# Designing a minibinder against a DUF4188 protein

A tryptophan, flanked by leucines on one side and arginines on the other, marks this site on a bacterial DUF4188 domain-containing protein. A 63-residue minibinder meets it with two helices. All structures and binding outcomes here are computed, not measured.

Target: MGRIHRERLTVRVEGPFVVFLVGMRINKPWKIHKWLPVLWAMRRMLRELASRPEAGCLGYFSCRTTVVQYWRSFVHLEAYARSRDSEHWPAWVAFNRRMAGCRGDVGIWHETYLVPAGGYEAIYSGMPPHGLGRVGELVPVAERTDGARLRLGGEGRPAELYAAPDPARLNISGTS

Starting binder: MDFEEELKEMVEEIKEDNKKPVMVKFEGDKITFTYGDKEVELDKNDPKFGYELFDVLLEIMDR

Predicted complex (target, then binder):
């Protein structure tokens, strides 16, 4: 936990990285024997990541039932997720298999985002180091970084990053 | 492992990892967690017991 910085800060992260969101939801709070092991497994995952920085997790933070993880690469994340399948991790895989018969008494989810170099922007004011600020270099906002598009690289970025998807590429016609 | 033993094990692991005092005490249907300047008593018969237990565990894990 770092000191609160009162000035407006942005963050520099070199190269690409991966954002991994993972979480759980207790759908039947009285079924403690169902959700307690899942919560415990999530905690043990975080303990392991904290003790093994070489696995490639650059940092993380938690907000109640959601954990946001920043990974060096998808290869690192994938290798970590597979390295424990047969022994004592990942707990969400084991409990998802057990939970199939429980009809969703515990919800589990994740989302993965591949972030190209420079494909992010962040602003912090009145914050200790948080989010990407725990993994990158916090620097003051300057005139040339005073704006979200400017922090994303301005007009040097491919135009399609800011445009709506081409409707012809969307599966709107109901091909199912 | 039964429920109370599982909770005791969880509290001991959190205490060891965070290097901060955390205690759990069982008296009948009451469970009391002591951590920091807080003492939180939960009742297994309370309709909100599951939610309250969940919140307490999240709080002590985030210390």
């Amino acid at each position: 936990m770092g000191r609160i910085h009162r000035e407006r800060l942005t963050v520099r992260v070199e190269g690409p990285f991966v954002v991994f969101l993972v979480g759980m939801r207790i759908n039947k709070p009285w079924k403690i024997h169902k959700w307690l092991p899942v919560l415990w497994a999530m905690r043990r995952m975080l303990r392991e990541l904290a003790s093994r920085p070489e696995a490639g997790c650059l940092g993380y933070f938690s907000c109640r039932t959601t954990v946001v993880q920043y990974w060096r690469s998808f290869v690192h994340l994938e290798a970590y997720a597979r390295s424990r399948d047969s022994e004592h991790w990942p707990a969400w895989v084991a409990f998802n298999r057990r939970m199939a018969g429980c009809r969703g008494d515990v919800g589990i989810w994740h989302e993965t985002y591949l972030v190209p170099a420079g494909g992010y922007e962040a602003i912090y004011s009145g914050m200790p180091p948080h989010g990407l600020g725990r993994v990158g270099e916090l620097v003051p906002v300057a005139e040339r970084t005073d704006g979200a598009r400017l922090r994303l690289g301005g007009e040097g970025r491919p135009a399609e990053l800011y445009a709506a998807p081409d409707p012809a590429r969307l599966n709107i016609s109901g091909t199912s | 492992m039964d429920f109370e033993e599982e909770l005791k094990e969880m509290v001991e692991e959190i205490k060891e990892d965070n290097k901060k005092p955390v205690m759990v005490k069982f008296e009948g249907d009451k469970i009391t967690f002591t951590y920091g300047d807080k003492e939180v008593e939960l009742d297994k018969n309370d309709p909100k017991f599951g939610y309250e237990l969940f919140d307490v565990l999240l709080e002590i894990m985030d210390r």

Mutations always belong to the binder. Each step is made on the running best, initially the starting binder, and compared with it.

## Step 1: M10->F/L57->Q

Q: M10, in the first helix, touches target L36 and W40; L57, in the second, touches L39. How does M10->F/L57->Q change predicted binding?

A: It erodes binding severely. No reliable complex emerges. A polar glutamine may suit the greasy L39 poorly, but the mutations are not tested separately.

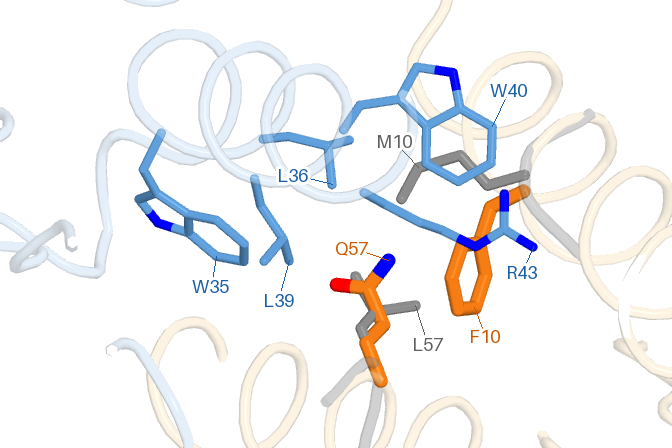
M10->F/L57->Q overlaid on the earlier pose near target L36, L39 and W40, with old side chains gray, new ones orange and target residues blue. These views use one predicted model apiece and draw its polar contacts as dashes; only those that persist from model to model count as bonds in the text.

## Step 2: E9->L/G50->W/D55->G

Q: E9 and D55 form salt bridges with target R44 and R64, while G50 grazes P29, I32 and W35. What happens with E9->L/G50->W/D55->G?

A: Predicted binding deteriorates sharply, leaving no dependable pose. Losing the acids could hurt, as could forcing tryptophan into a glycine's space.

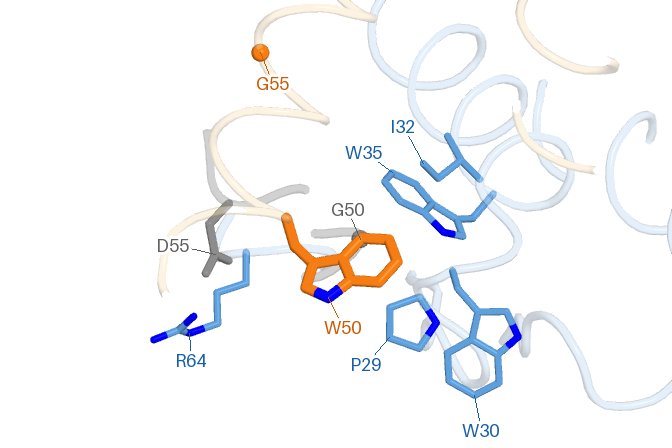
G50->W and D55->G near target P29, I32, W35 and R64.

## Step 3: E13->L/L53->V/F54->Y

Q: E13 lies against target W40 and pairs with R44 and R47. L53 touches I32 and W35, and F54 touches I26, W35, L39 and T65. What's the predicted effect of E13->L/L53->V/F54->Y?

A: Strongly negative. The binder cannot be placed with confidence. Leucine cannot pair with arginines, and the other mutations may disturb nonpolar packing.

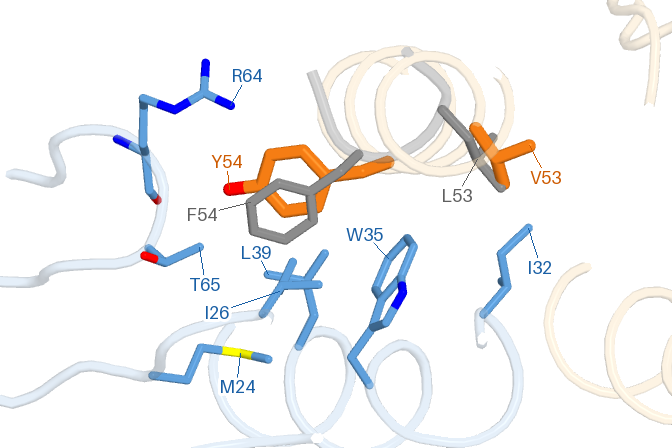
F54->Y and L53->V near target I26, I32, W35 and L39.

## Step 4: M10->L/E13->D

Q: M10 touches target L36 and W40, and E13 bridges to R44 and R47. Explain how M10->L/E13->D changes binding.

A: It is predicted to erode binding greatly. L10 touches W40 and R43 but misses L36. D13 pairs with R43 in place of R44, and binder D17 loses R47. Side-chain reach may matter even when charge is preserved.

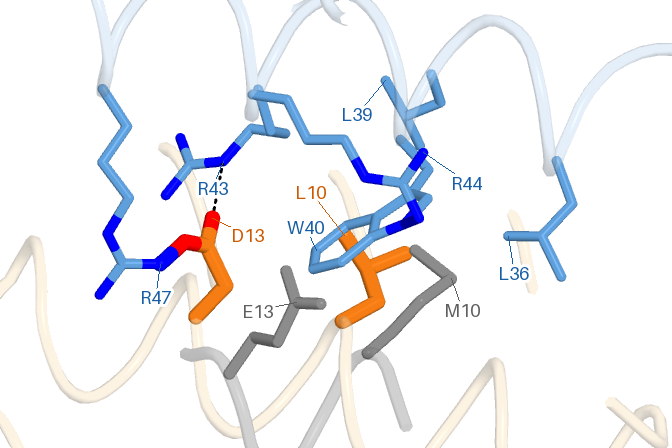
E13->D and M10->L near target W40, R43, R44 and R47.

## Step 5: F3->W/M61->L

Q: F3, early in the first helix, touches target I32 and L36. M61, late in the second, touches L39 and R43. What happens with F3->W/M61->L?

A: Predicted binding improves, and this becomes the running best. W3 keeps I32 and trades L36 for H33, L61 keeps the same partners, and binder M10 loses L36. The broader ring or the less flexible leucine may fit better.

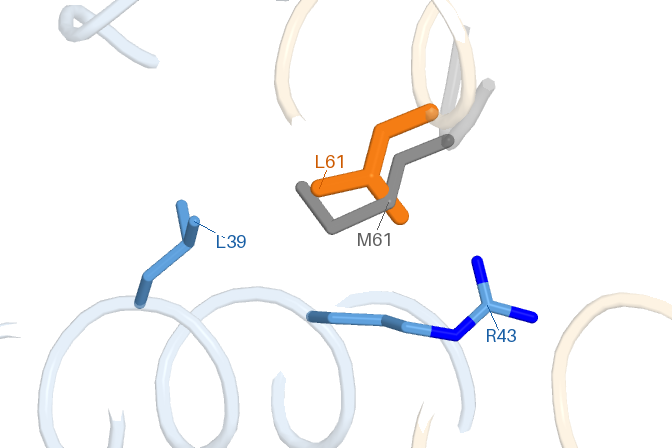
M61->L beside target L39 and R43.

## Step 6: M10->W/Y51->L/F54->W

Q: M10 now touches target L39 and W40, Y51 rests against P29, and F54 sits by I26, W35, L39 and T65. What's the predicted effect of M10->W/Y51->L/F54->W?

A: Heavily negative. W10 meets L36, P37 and W40, L51 keeps P29, and W54 adds M24. Binder I14 moves from R43 to W40. The bulky rings may distort the fit despite reaching new partners.

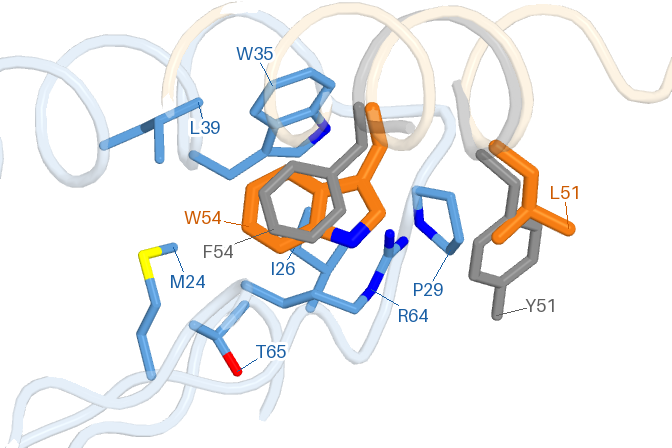
F54->W and Y51->L near target M24, I26, P29 and W35.

## Step 7: E6->P/L58->F

Q: E6, in the first helix, touches target W40, and L58, in the second, touches R64. How does E6->P/L58->F change binding?

A: It erodes predicted binding. P6 only brushes L36 and W40. F58 adds L39 and T65, while binder F54 loses L39. Proline, lacking a backbone NH, may unsettle the helix, and F58 may crowd its neighbour.

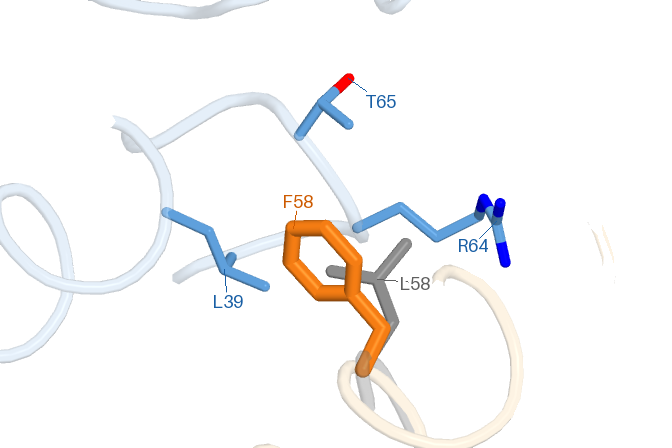
L58->F near target L39, R64 and T65.

## Step 8: L7->K/D55->H

Q: L7, in the first helix, skims target L36, and D55 pairs with R64. What happens with L7->K/D55->H?

A: Predicted binding falls steeply, and no trustworthy pose remains. Removing an acid and adding a lysine plausibly suits this arginine-rich site poorly.

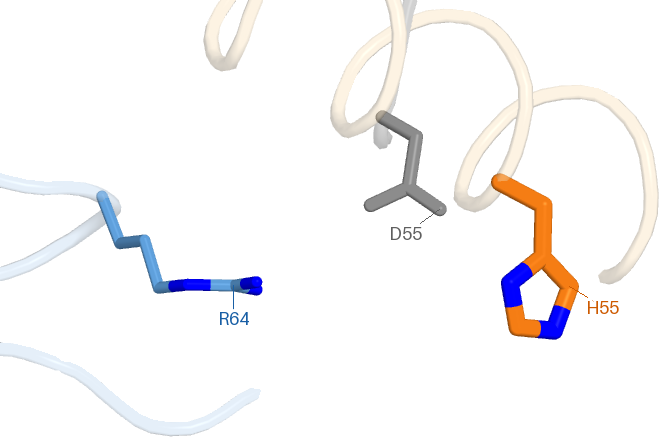
D55->H beside target R64.

## Step 9: M10->F/N18->E

Q: M10 touches target L39 and W40, while N18, at the first helix's end, has no lasting partner. What's the predicted effect of M10->F/N18->E?

A: Positive, and both mutations join the running best. F10 spans L36, L39, W40 and R43, and E18 forms a salt bridge with R43, though binder E13 loses its bridge to R47. Fuller packing and added negative charge could both help. This casts suspicion on L57->Q in step 1, although the surrounding sequence differs.

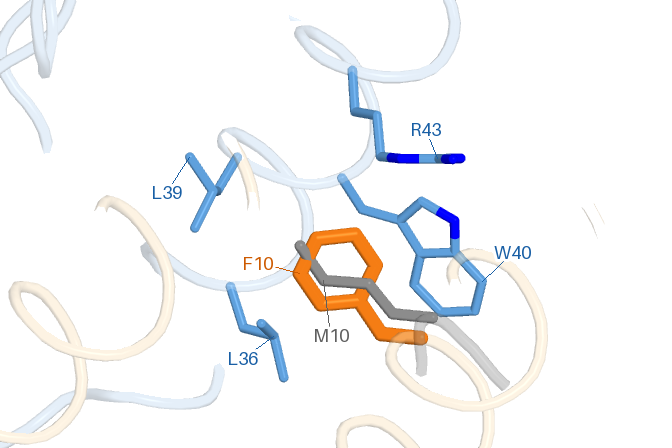
M10->F among target L36, L39, W40 and R43.

## Step 10: E13->A/Y51->W/L58->K

Q: E13 hydrogen-bonds to target W40 and pairs with R43 and R44. Y51 touches I26 and P29, and L58 touches R64. Explain how E13->A/Y51->W/L58->K changes binding.

A: It erodes predicted binding badly. A13 still touches W40 but makes no polar bonds, and W51 and K58 keep the old partners. Binder F10, I14 and D17 lose packing against R43. Lost salt bridges and a positive charge beside R64 are both plausible causes.

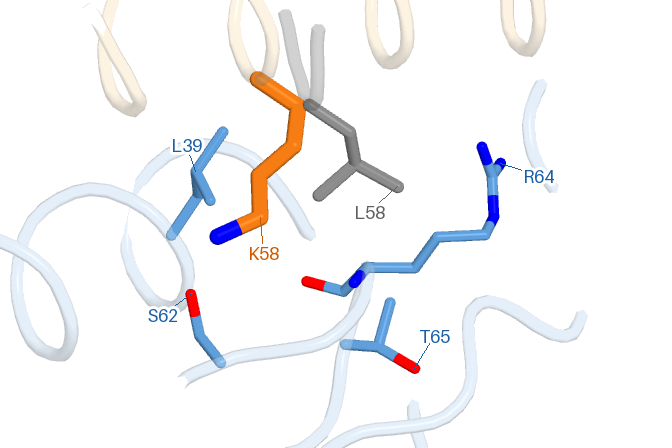
L58->K near target S62, R64 and T65.

## Step 11: W3->S/D17->E

Q: W3 covers target I32 and H33, and D17, in the first helix, pairs with R43 and R47. What happens with W3->S/D17->E?

A: Predicted binding deteriorates greatly. S3 keeps only I32 and E17 only R47, while binder F10 loses L39 and R43. The missing ring or the longer acid may loosen the helix's seating.

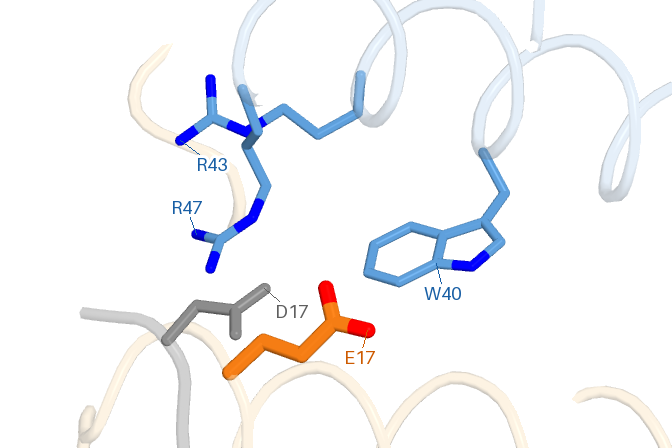
D17->E near target W40, R43 and R47.

## Step 12: L7->M/F10->L

Q: L7 grazes target L36, and F10 spans L36, L39, W40 and R43. What's the predicted effect of L7->M/F10->L?

A: Strongly negative. M7 remains marginal, and L10 retains only W40. Leucine probably covers too little of this patch, consistent with step 4.

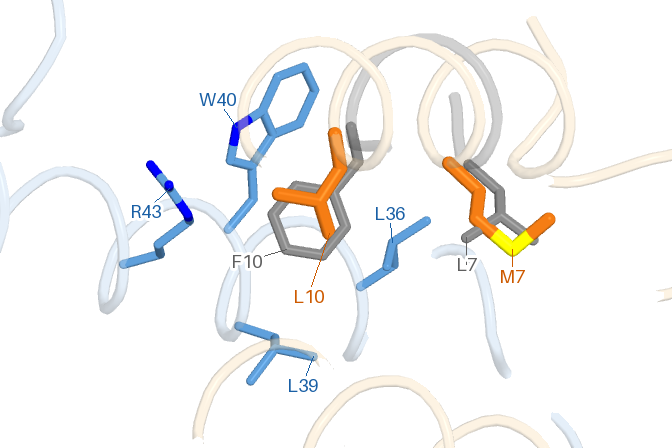
F10->L and L7->M near target L36, L39, W40 and R43.

## Step 13: L7->R/F10->M/E18->D

Q: L7 skims target L36, F10 fills the patch around W40, and E18 pairs with R43. How does L7->R/F10->M/E18->D change binding?

A: It cuts predicted binding drastically, with no credible complex. Methionine served in earlier designs, so the added positive charge or shortened acid may compound the loss of the ring.

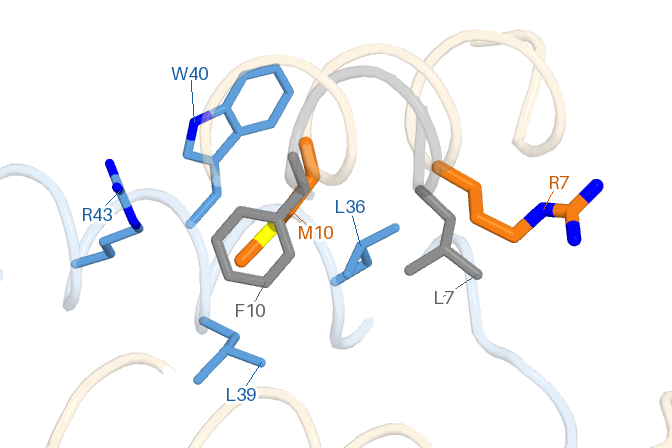
F10->M and L7->R near target L36, L39, W40 and R43.

## Step 14: P21->D/F54->V/D55->E

Q: P21, in a loop, has no steady partner. F54 touches target M24, I26, W35, L39 and T65, and D55 pairs with R64. What happens with P21->D/F54->V/D55->E?

A: Predicted binding improves, and all three pass into the running best. D21 stays free, V54 keeps only I26 and W35, and E55 preserves the bridge. Binder E13 regains R47, while E13 and D17 give up their bridges to R43. The contacts do not readily explain the gain; extra negative charge or relieved crowding might.

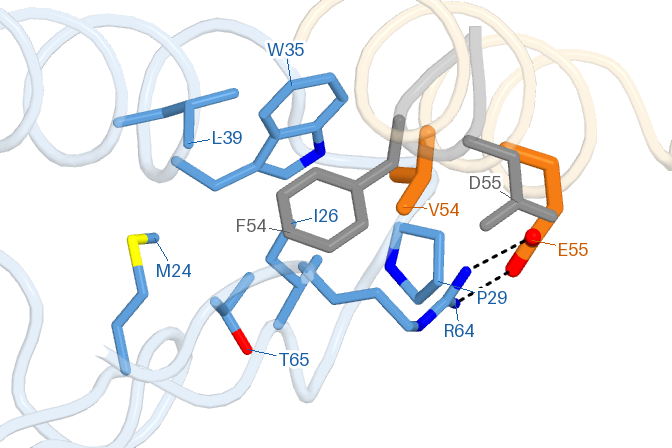
F54->V and D55->E near target I26, W35 and R64.

## Step 15: F10->L/E13->N/L53->D

Q: F10 and E13 both meet target W40, E13 also pairs with R44 and R47, and L53 touches I32 and W35. What's the predicted effect of F10->L/E13->N/L53->D?

A: Severely negative. No convincing pose is found. Less packing, a neutralized acid and a charge against nonpolar residues could each contribute.

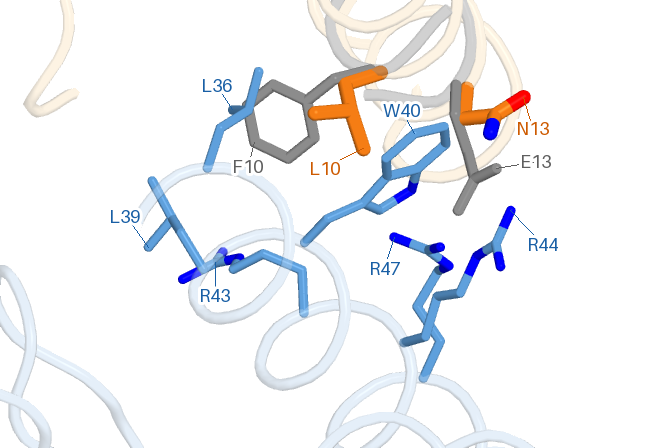
F10->L and E13->N overlaid on the earlier pose near target W40, R44 and R47.

## Step 16: E9->F/F10->V

Q: E9 lies against target W40, and F10 touches L36, L39, W40 and R43. Explain how E9->F/F10->V changes binding.

A: It erodes predicted binding. F9 merely brushes W40, V10 loses L39 and R43, and binder E13 loses R47. A ring at position 9 apparently cannot replace one at position 10.

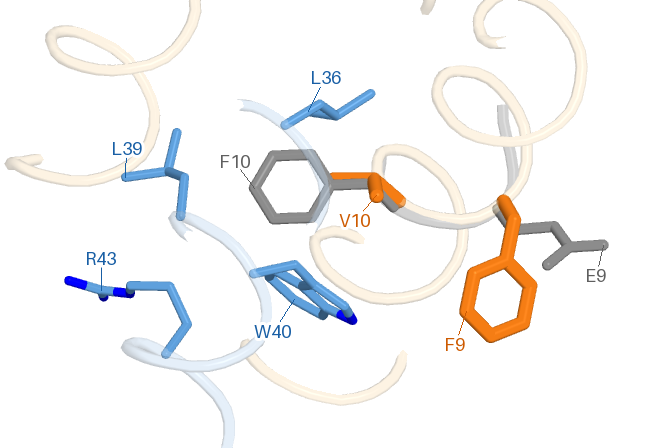
F10->V and E9->F near target L36, L39, W40 and R43.

## Step 17: E55->R/D62->G

Q: E55 pairs with target R64, and D62, ending the second helix, touches R64 and hydrogen-bonds to its backbone. What happens with E55->R/D62->G?

A: Predicted binding deteriorates sharply. Neither new residue holds a contact, and the pose shifts. The binder probably loses its grip on R64, which R55 may also repel.

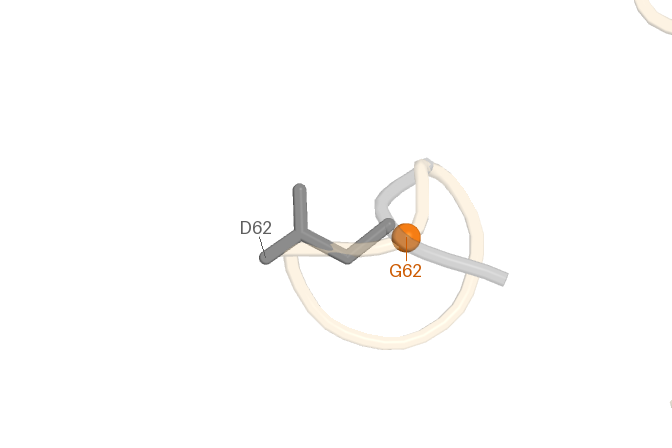
D62->G, with the old binder overlaid on the new pose and no target residue near enough to draw.

## The overall best design

The design from step 14 carries F3->W/M10->F/N18->E/P21->D/F54->V/D55->E/M61->L. It is predicted to bind far better than the start, with a confidently modelled interface.

Final binder: MDWEEELKEFVEEIKEDEKKDVMVKFEGDKITFTYGDKEVELDKNDPKFGYELVEVLLEILDR

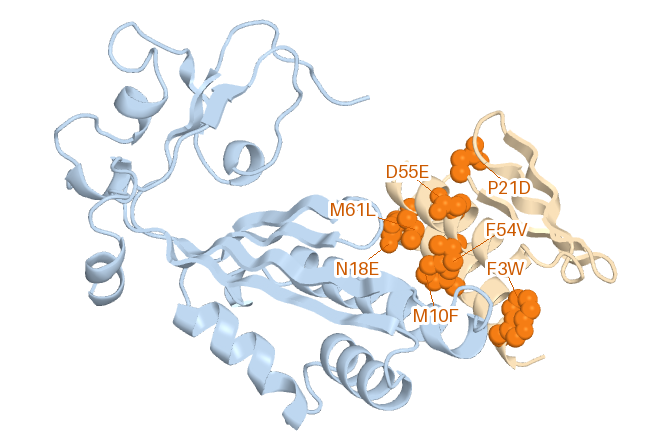
The final complex, with the target pale blue, the binder pale orange and side chains that differ from the start as orange spheres.

## What this target wants from a binder

The predictions favor nonpolar packing bordered by acids, though mutations always come in groups, so individual preferences are inferred.

On the first helix, they favor phenylalanine at position 10, against target L36, L39, W40 and R43, and tryptophan at position 3, over I32 and H33. Binder E13, D17 and E18 together engage target R43, R44 and R47. Every variant that replaces E13 fares far worse.

On the second helix, binder L53, V54, L57 and L61 supply nonpolar side chains for target I26, I32, W35 and L39, and position 54 need not be large. Binder E55, L58 and D62 hold target R64.

The predictions disfavor removing these acids, adding positive charge at positions 7, 55 or 58, putting polar residues at 53 or 57, shrinking F10, and placing proline within the first helix.